The target is a DUF6894 domain-containing protein from Aureimonas.

Target sequence: MRYYFNQIKGDGVVLDHEGSEHPDLAAALTEAVDAAREIMAVAVRSGWDISHEAFEVLDETHQVLARVPFSTVLSQREPSTKL

Starting nanobody binder, numbered sequentially along the chain: EVQLVESGGGLVQAGDSLRLSCTASGRTEGIGSVAWFRQAPGKEREFVSVINLVGGLTDYADSVRGRFSISADSAKNTVYLQMNSLKPEDTAVYYCAVSRKYPFALLKGPESYDHWGQGTQVTVSS

Predicted starting complex, target first:
Amino acid sequence: MRYYFNQIKGDGVVLDHEGSEHPDLAAALTEAVDAAREIMAVAVRSGWDISHEAFEVLDETHQVLARVPFSTVLSQREPSTKL
Amino acid sequence: EVQLVESGGGLVQAGDSLRLSCTASGRTEGIGSVAWFRQAPGKEREFVSVINLVGGLTDYADSVRGRFSISADSAKNTVYLQMNSLKPEDTAVYYCAVSRKYPFALLKGPESYDHWGQGTQVTVSS
Repeated sequence: MRYYFNQIKGDGVVLDHEGSEHPDLAAALTEAVDAAREIMAVAVRSGWDISHEAFEVLDETHQVLARVPFSTVLSQREPSTKL
Repeated sequence: EVQLVESGGGLVQAGDSLRLSCTASGRTEGIGSVAWFRQAPGKEREFVSVINLVGGLTDYADSVRGRFSISADSAKNTVYLQMNSLKPEDTAVYYCAVSRKYPFALLKGPESYDHWGQGTQVTVSS
């Protein structure tokens, strides 16, 4: 199934015109998290905090299935960290 | 298993307010999202509002933005929908739903919700 990942930037939107194929919503949301983390990493290197941005994940009918705020994609602590 | 009980529905006049409650009991651990959906006769179930309990983030359907407010009281395992300035087109059965999936997201699709309440009727007369 094809999903679209629009990036919500304050009062602007970067549209995903092409979309990408994923087997289900779980896979599409995993991609959205991974993409958000990559974009945030680049922004941090340039001194920008873009935690206020989000992805909207849409289906082939362009219905919004979920909003993924960038502020939610970073873990506080890795599960494998030894105590 | 989790059980959801909605309350607060009723018959009101246009311009009135109502507050719906959704109280969770049983297996409530790990719930990340709580949403309200509504279904009017002859229509598909539509998204109304969502609260993400991890970060407290909220979202609303455009038709209710500015009039409805979602909130949570974790001490009472209850989510509220405050509905102000009610209109006849708000007439519907209102359902609460919860999801343990994707705690990082504000889920707007009904397919993303694992458990549903039985619904409460809201009727707004002119």

All complexes here are computed models, and the binding outcomes are predictions, not measurements.

## Mutant 1

The Y102->L/F104->V/L107->F mutant is predicted to bind far worse than the starting design, which remains the incumbent. In the original CDR3, Y102 rests on the target's helical A26 and L29, F104 covers target L29, V33 and V68, and L107 only grazes the surface. The mutant cannot be placed reliably, so its new contacts are unknown.

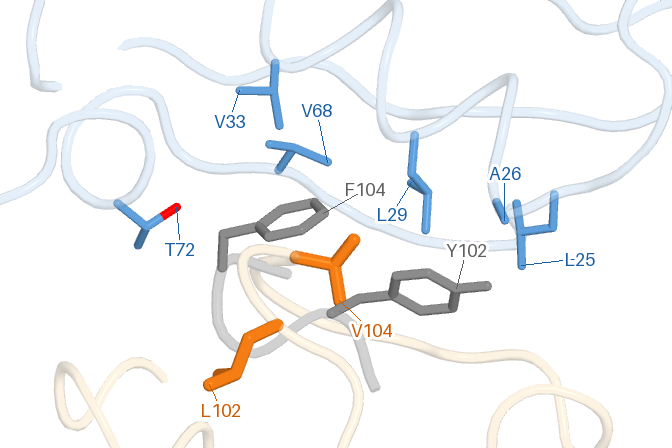
F104->V and Y102->L overlaid on the earlier pose near target L29, V33 and V68, with old side chains gray, new ones orange and target residues blue. These views use one predicted model apiece and draw its polar contacts as dashes; only those that persist from model to model count as bonds in the text.

## Mutant 2

Binding-wise, the G55->F mutant is predicted to be greatly improved, and it becomes the incumbent. This CDR2 glycine makes no lasting contact, whereas phenylalanine lies against the target's T72 and R77. The ring may anchor the target's C-terminal tail, since binder V54, G30 and E29 now engage target R77, S80 and T81, respectively.

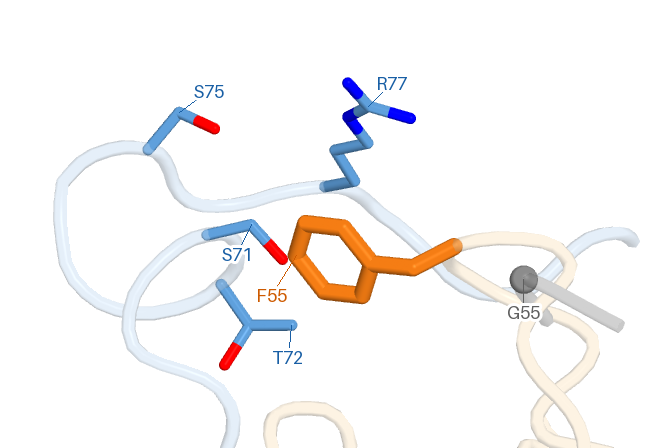
G55->F beside target T72, S75 and R77.

## Mutant 3

The E29->G/L53->P mutant, modelled with the target, is seemingly a much weaker binder. In the incumbent, E29 of CDR1 meets target T81 and L53 of CDR2 meets target L83. No dependable pose emerges for the mutant. Glycine removes a side chain and proline restricts the backbone, so either could disturb the hold on the tail.

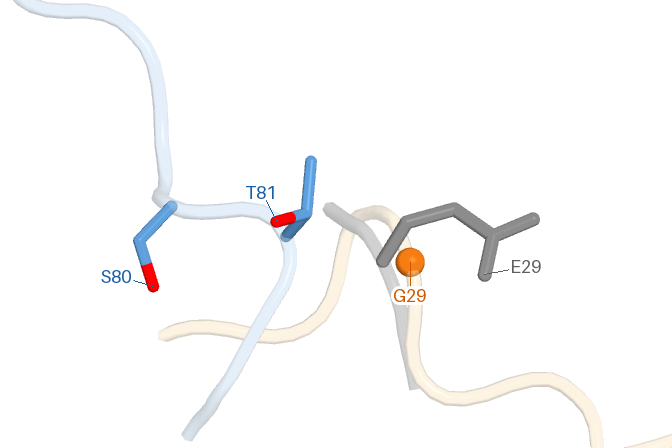
E29->G overlaid on the earlier pose near target S80 and T81.

## Mutant 4

The predicted verdict on K101->L in the binder is much worsened binding. Neither lysine nor leucine at this CDR3 position touches the target consistently, so the contacts do not explain the loss.

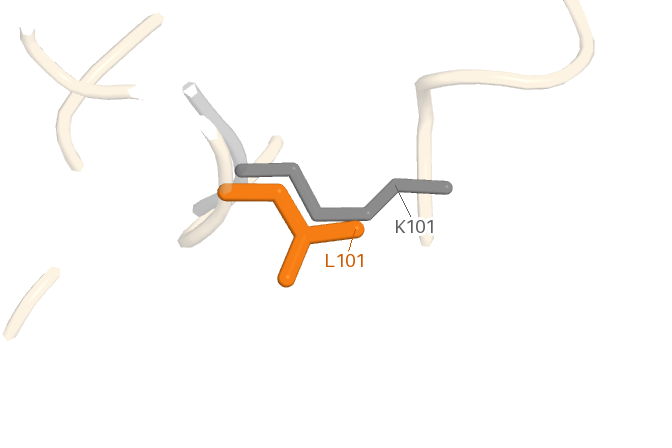
K101->L, with no target residue near enough to draw.

## Mutant 5

The K101->L/K108->Y mutant is predicted to bind better and becomes the incumbent. L101 still makes no stable contact. In CDR3, Y108 gives up lysine's salt bridge to target E56 but keeps the backbone hydrogen bond to target L65 and spreads along target V64 through R67. Binder G109 loses its own bond to that L65. Since K101->L alone fares badly, the gain points to tyrosine, whose broad ring plausibly suits this strand.

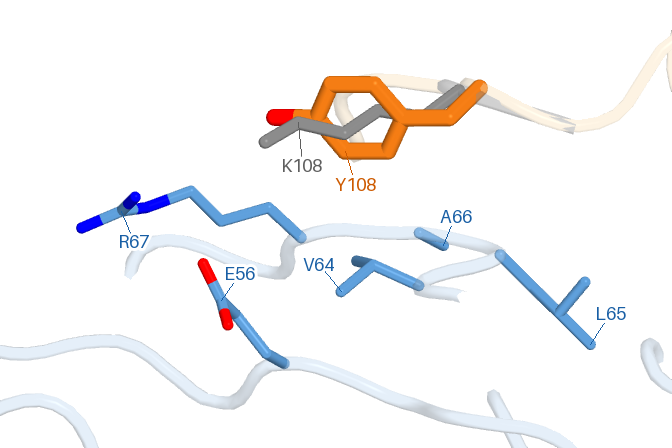
K108->Y with target E56 and V64 through R67.

## Mutant 6

In predicted binding, the E29->H/L106->Q/E111->M mutant is severely impaired. H29 still meets target T81, and M111 loses only a glancing contact with target L65. In CDR3, Q106 retains the backbone bond to target R67 but loses leucine's packing there. Binder T28 and V54 also lose hydrogen bonds to the tail. Weaker holds on both strand and tail may contribute.

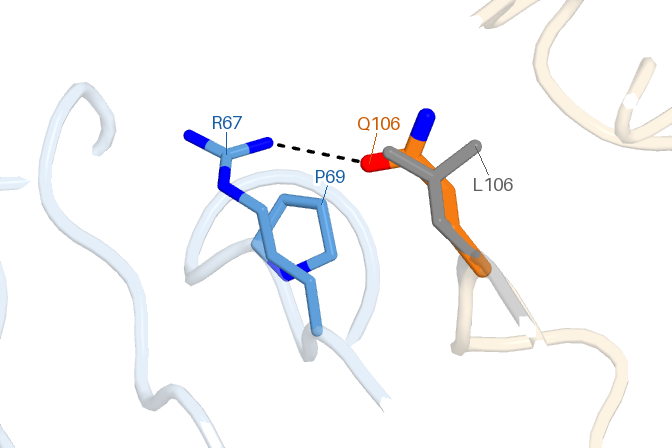
L106->Q near target R67 and P69.

## Mutant 7

The Y102->N/F104->N/L106->I mutant models as a stronger binder and becomes the incumbent. N102 keeps contact with target L29 but leaves A26. N104 gives up target L29 and V68, retains V33 and its backbone bond to T72, and adds a hydrogen bond to that threonine's backbone. I106 preserves the contacts with target R67.

Meanwhile, binder L101 settles onto target L25, A26 and L29. Smaller neighbours may let it reach this hydrophobic patch, although no single mutation can be credited.

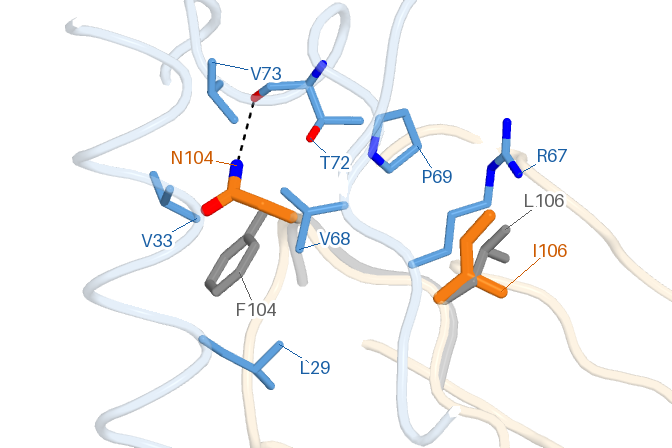
F104->N and L106->I among target L29, V33, R67 and T72.

## Mutant 8

For V54->Y in the binder, the computed verdict is worsened binding. In CDR2, valine fits against target R77, E78 and P79 and makes a backbone hydrogen bond to R77. Tyrosine keeps only the P79 contact, and CDR1 lets go of target S80 and T81. Despite new contacts elsewhere, the ring seems too bulky to leave the tail seated as before.

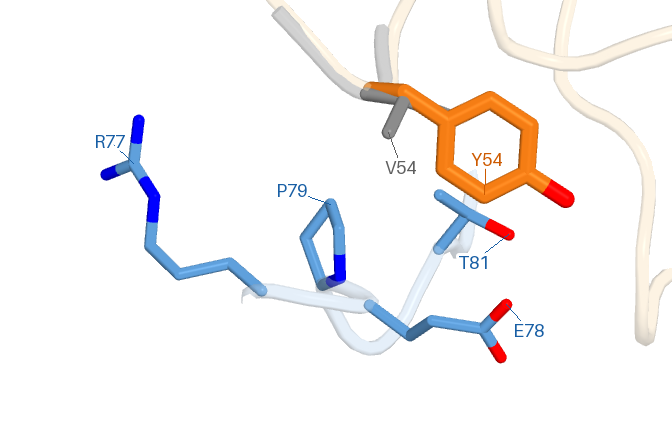
V54->Y beside target R77, E78 and P79.

## Mutant 9

The L57->S/L101->F mutant is expected to bind far worse. Serine loses the light touch of CDR2's L57 on target P69 and T72. F101 retains target A26 and L29 but misses L25, suggesting that a flat ring fits this helix less well than leucine, though the two effects are not separated.

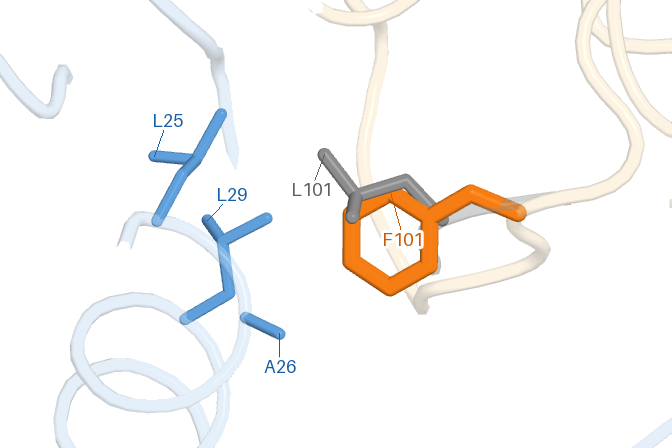
L101->F against target L25, A26 and L29.

## Mutant 10

Binding-wise, the L53->W/L101->I/N102->K mutant is predicted to be badly impaired. Position 53 loses target L83, position 101 loses the helical patch, and position 102 loses target L29. The pose shifts, and further tail contacts disappear. Tryptophan's bulk or lysine's charge beside a hydrophobic surface could be responsible.

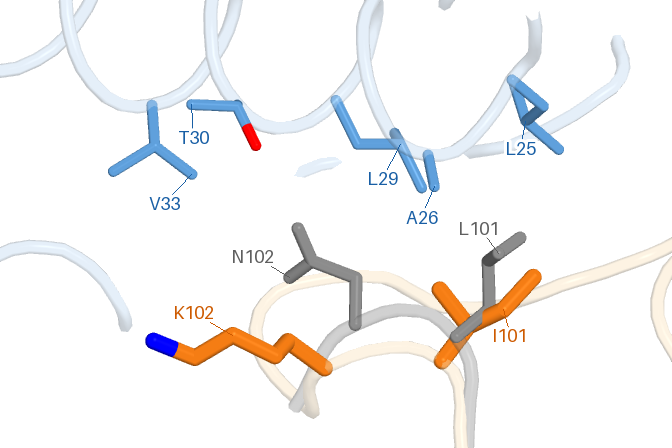
L101->I and N102->K near target L25, A26, L29 and V33.

## Mutant 11

Modelled in complex, the N104->E mutant appears to be a weaker binder. Glutamate still touches target V33 and keeps its backbone bond to target T72, now also pressing against that residue. However, the hydrogen bond to T72's backbone disappears, as does binder N77's bond to target L83. Asparagine's amide can donate a hydrogen bond and a carboxylate cannot, which may explain the preference.

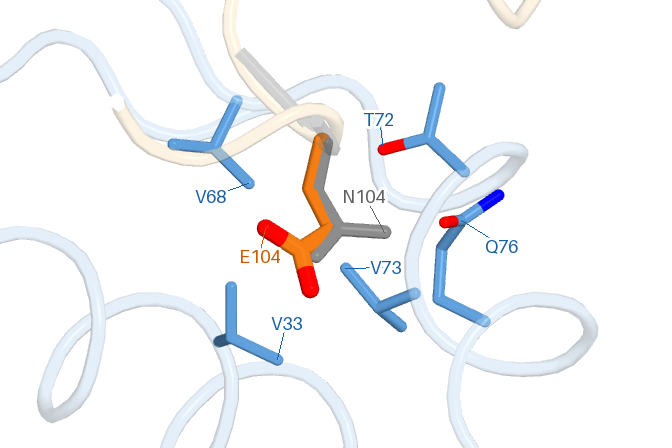
N104->E among target V33, T72 and V73.

## Mutant 12

The predicted verdict on G32->R in the binder is worsened binding. This CDR1 glycine just brushes target P79, while arginine finds no regular partner. Binder V34 gains target L83, but T28, E29 and G30 lose target S80 and T81. A long, charged side chain probably disturbs how CDR1 meets the tail.

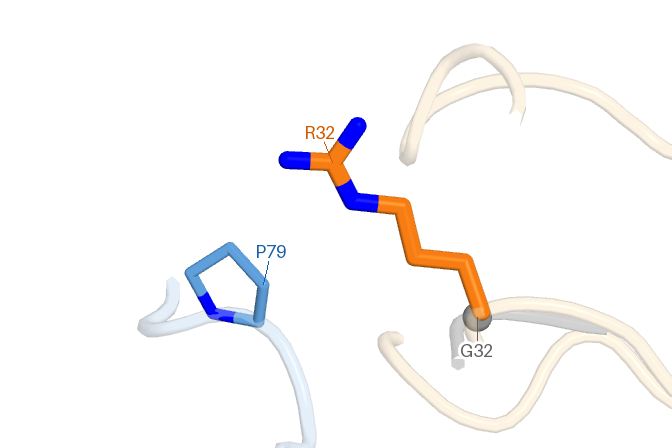
G32->R near target P79.

## Mutant 13

The F55->D/A105->D mutant is predicted to bind far worse, and its placement is uncertain. In the incumbent, F55 lies across target T72, S75 and R77, and A105 of CDR3 sits against target L29. Both nonpolar side chains become charged, which could be especially costly beside leucine.

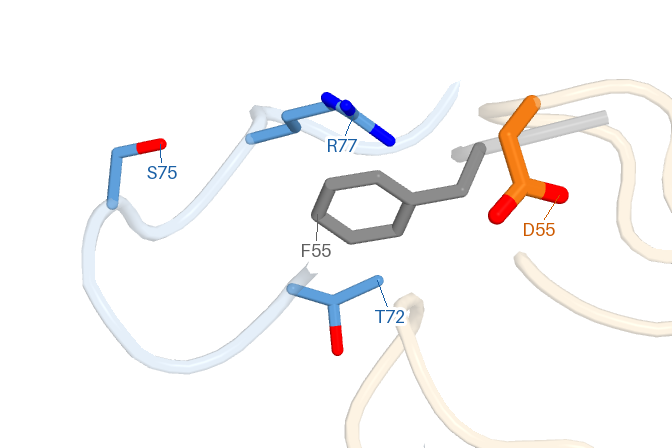
F55->D with target T72, S75 and R77.

## Mutant 14

In computed binding, the F55->D/L101->I mutant is impaired. I101 keeps leucine's helix contacts. D55 forms a salt bridge with target R77 but abandons T72 and S75, while binder V54 and P103 lose target P79. The charge pair apparently does not replace the ring's coverage, although isoleucine may contribute. The milder loss also casts suspicion on A105->D in the previous mutant.

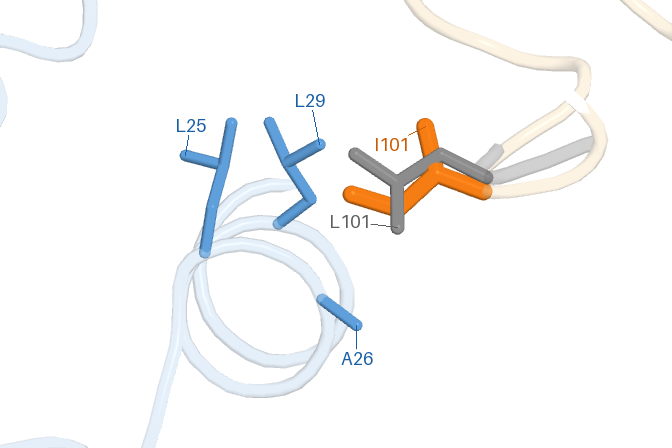
L101->I against target L25, A26 and L29.

## Mutant 15

The I106->R/Y108->G mutant is, by the modelling, a much weaker binder and has no trustworthy pose. Both original residues pack along the target's strand and hydrogen-bond to its backbone. Glycine removes the ring, and arginine would bring a positive charge beside target R67. Either might undo the pairing.

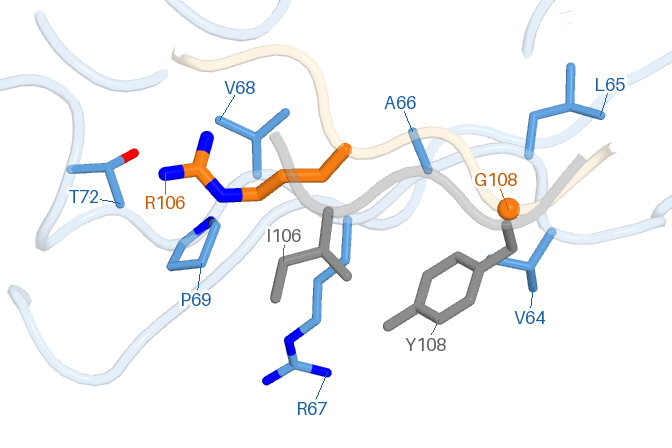
I106->R and Y108->G overlaid on the earlier pose along target V64 through P69.

## Mutant 16

For E29->M/G32->A/L57->F in the binder, the predicted verdict is worsened binding. M29 keeps target T81, and A32 skims target P79 as glycine does. F57 sits more firmly than leucine on target P69 and T72, and binder I106 also reaches that proline. These added contacts leave the decline unexplained.

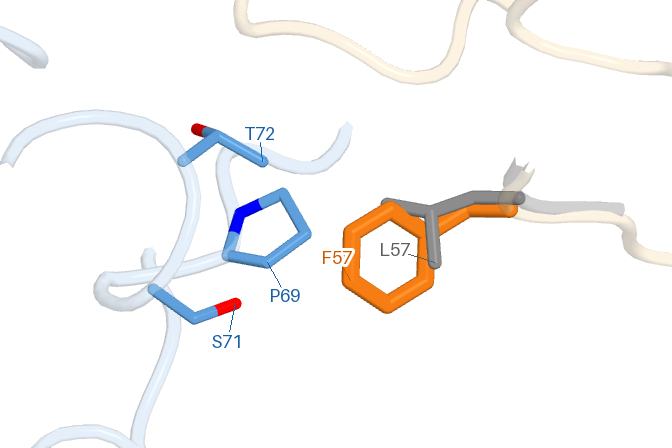
L57->F near target P69, S71 and T72.

## Mutant 17

The F55->L/P103->G/G109->L mutant is expected to bind far worse. L55 keeps target T72 but loses S75 and R77. In CDR3, G103 loses proline's contact with target P79, while L109 goes beyond glycine's faint touch to lie against target Q63 and L65. CDR1 also releases target S80 and T81, so losses along the tail seem to outweigh the gain at the strand.

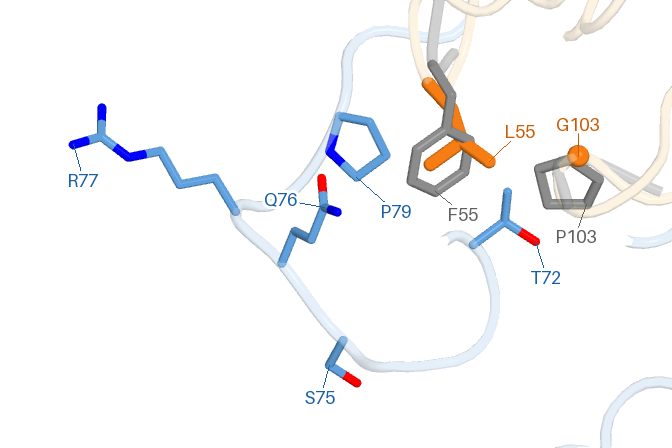
F55->L and P103->G near target T72, S75, R77 and P79.

## Mutant 18

Binding-wise, the F55->L/Y108->R mutant is predicted to be greatly impaired. L55 again reaches only target T72. R108 preserves the backbone bond to target L65 but loses tyrosine's packing along the strand, and binder T28 and N77 lose hydrogen bonds to the tail. Neither replacement appears to supply an aromatic ring's broad contact.

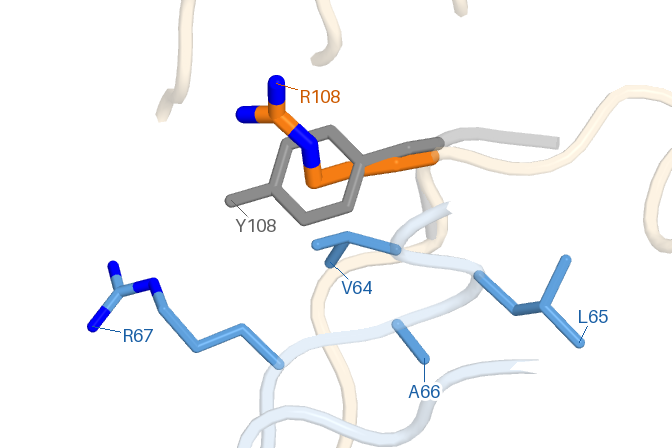
Y108->R beside target V64 through R67.

## The final design

The best design is mutant 7, which carries G55->F/K101->L/Y102->N/F104->N/L106->I/K108->Y. Its interface is modelled with confidence, and it is predicted to bind far better than the starting design.

Final sequence: EVQLVESGGGLVQAGDSLRLSCTASGRTEGIGSVAWFRQAPGKEREFVSVINLVFGLTDYADSVRGRFSISADSAKNTVYLQMNSLKPEDTAVYYCAVSRLNPNAILYGPESYDHWGQGTQVTVSS

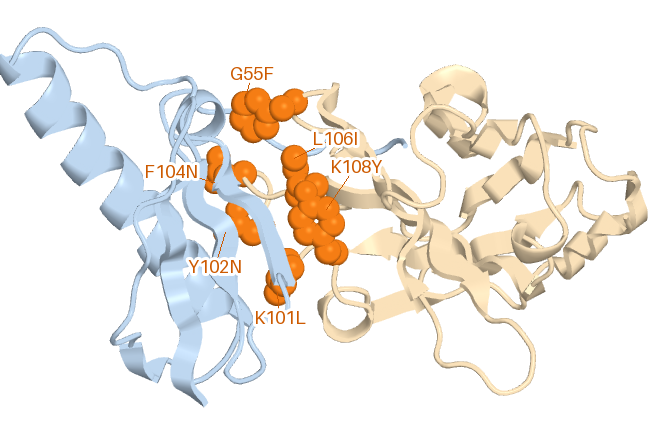
The final complex, with the target pale blue, the binder pale orange and side chains that differ from the start as orange spheres.

The predictions favor a binder that holds the target's strand, helical patch and tail together. Along the target's V64 to R67 strand, they favor backbone pairing supported by an aliphatic residue at binder position 106 and tyrosine at 108. At the target's L25, A26 and L29, they favor binder L101, accompanied by compact N102 and nonpolar A105. Binder N104 adds a neutral hydrogen-bonding group at target T72.

For the tail, the clearest predicted gain is phenylalanine at binder position 55, spanning target T72 to R77. Binder V54 and P103 meet target P79, CDR1 hydrogen-bonds to target S80 and T81, and binder A24, I31 and L53 surround target L83.

The predictions disfavor a bulky ring at binder position 54, arginine at 32 and glutamate at 104. Less directly, they argue against giving up the rings at 55 and 108 or placing charge beside target L29. Extra contacts alone do not ensure better predicted binding, particularly when they come at the expense of CDR1's hold on the tail.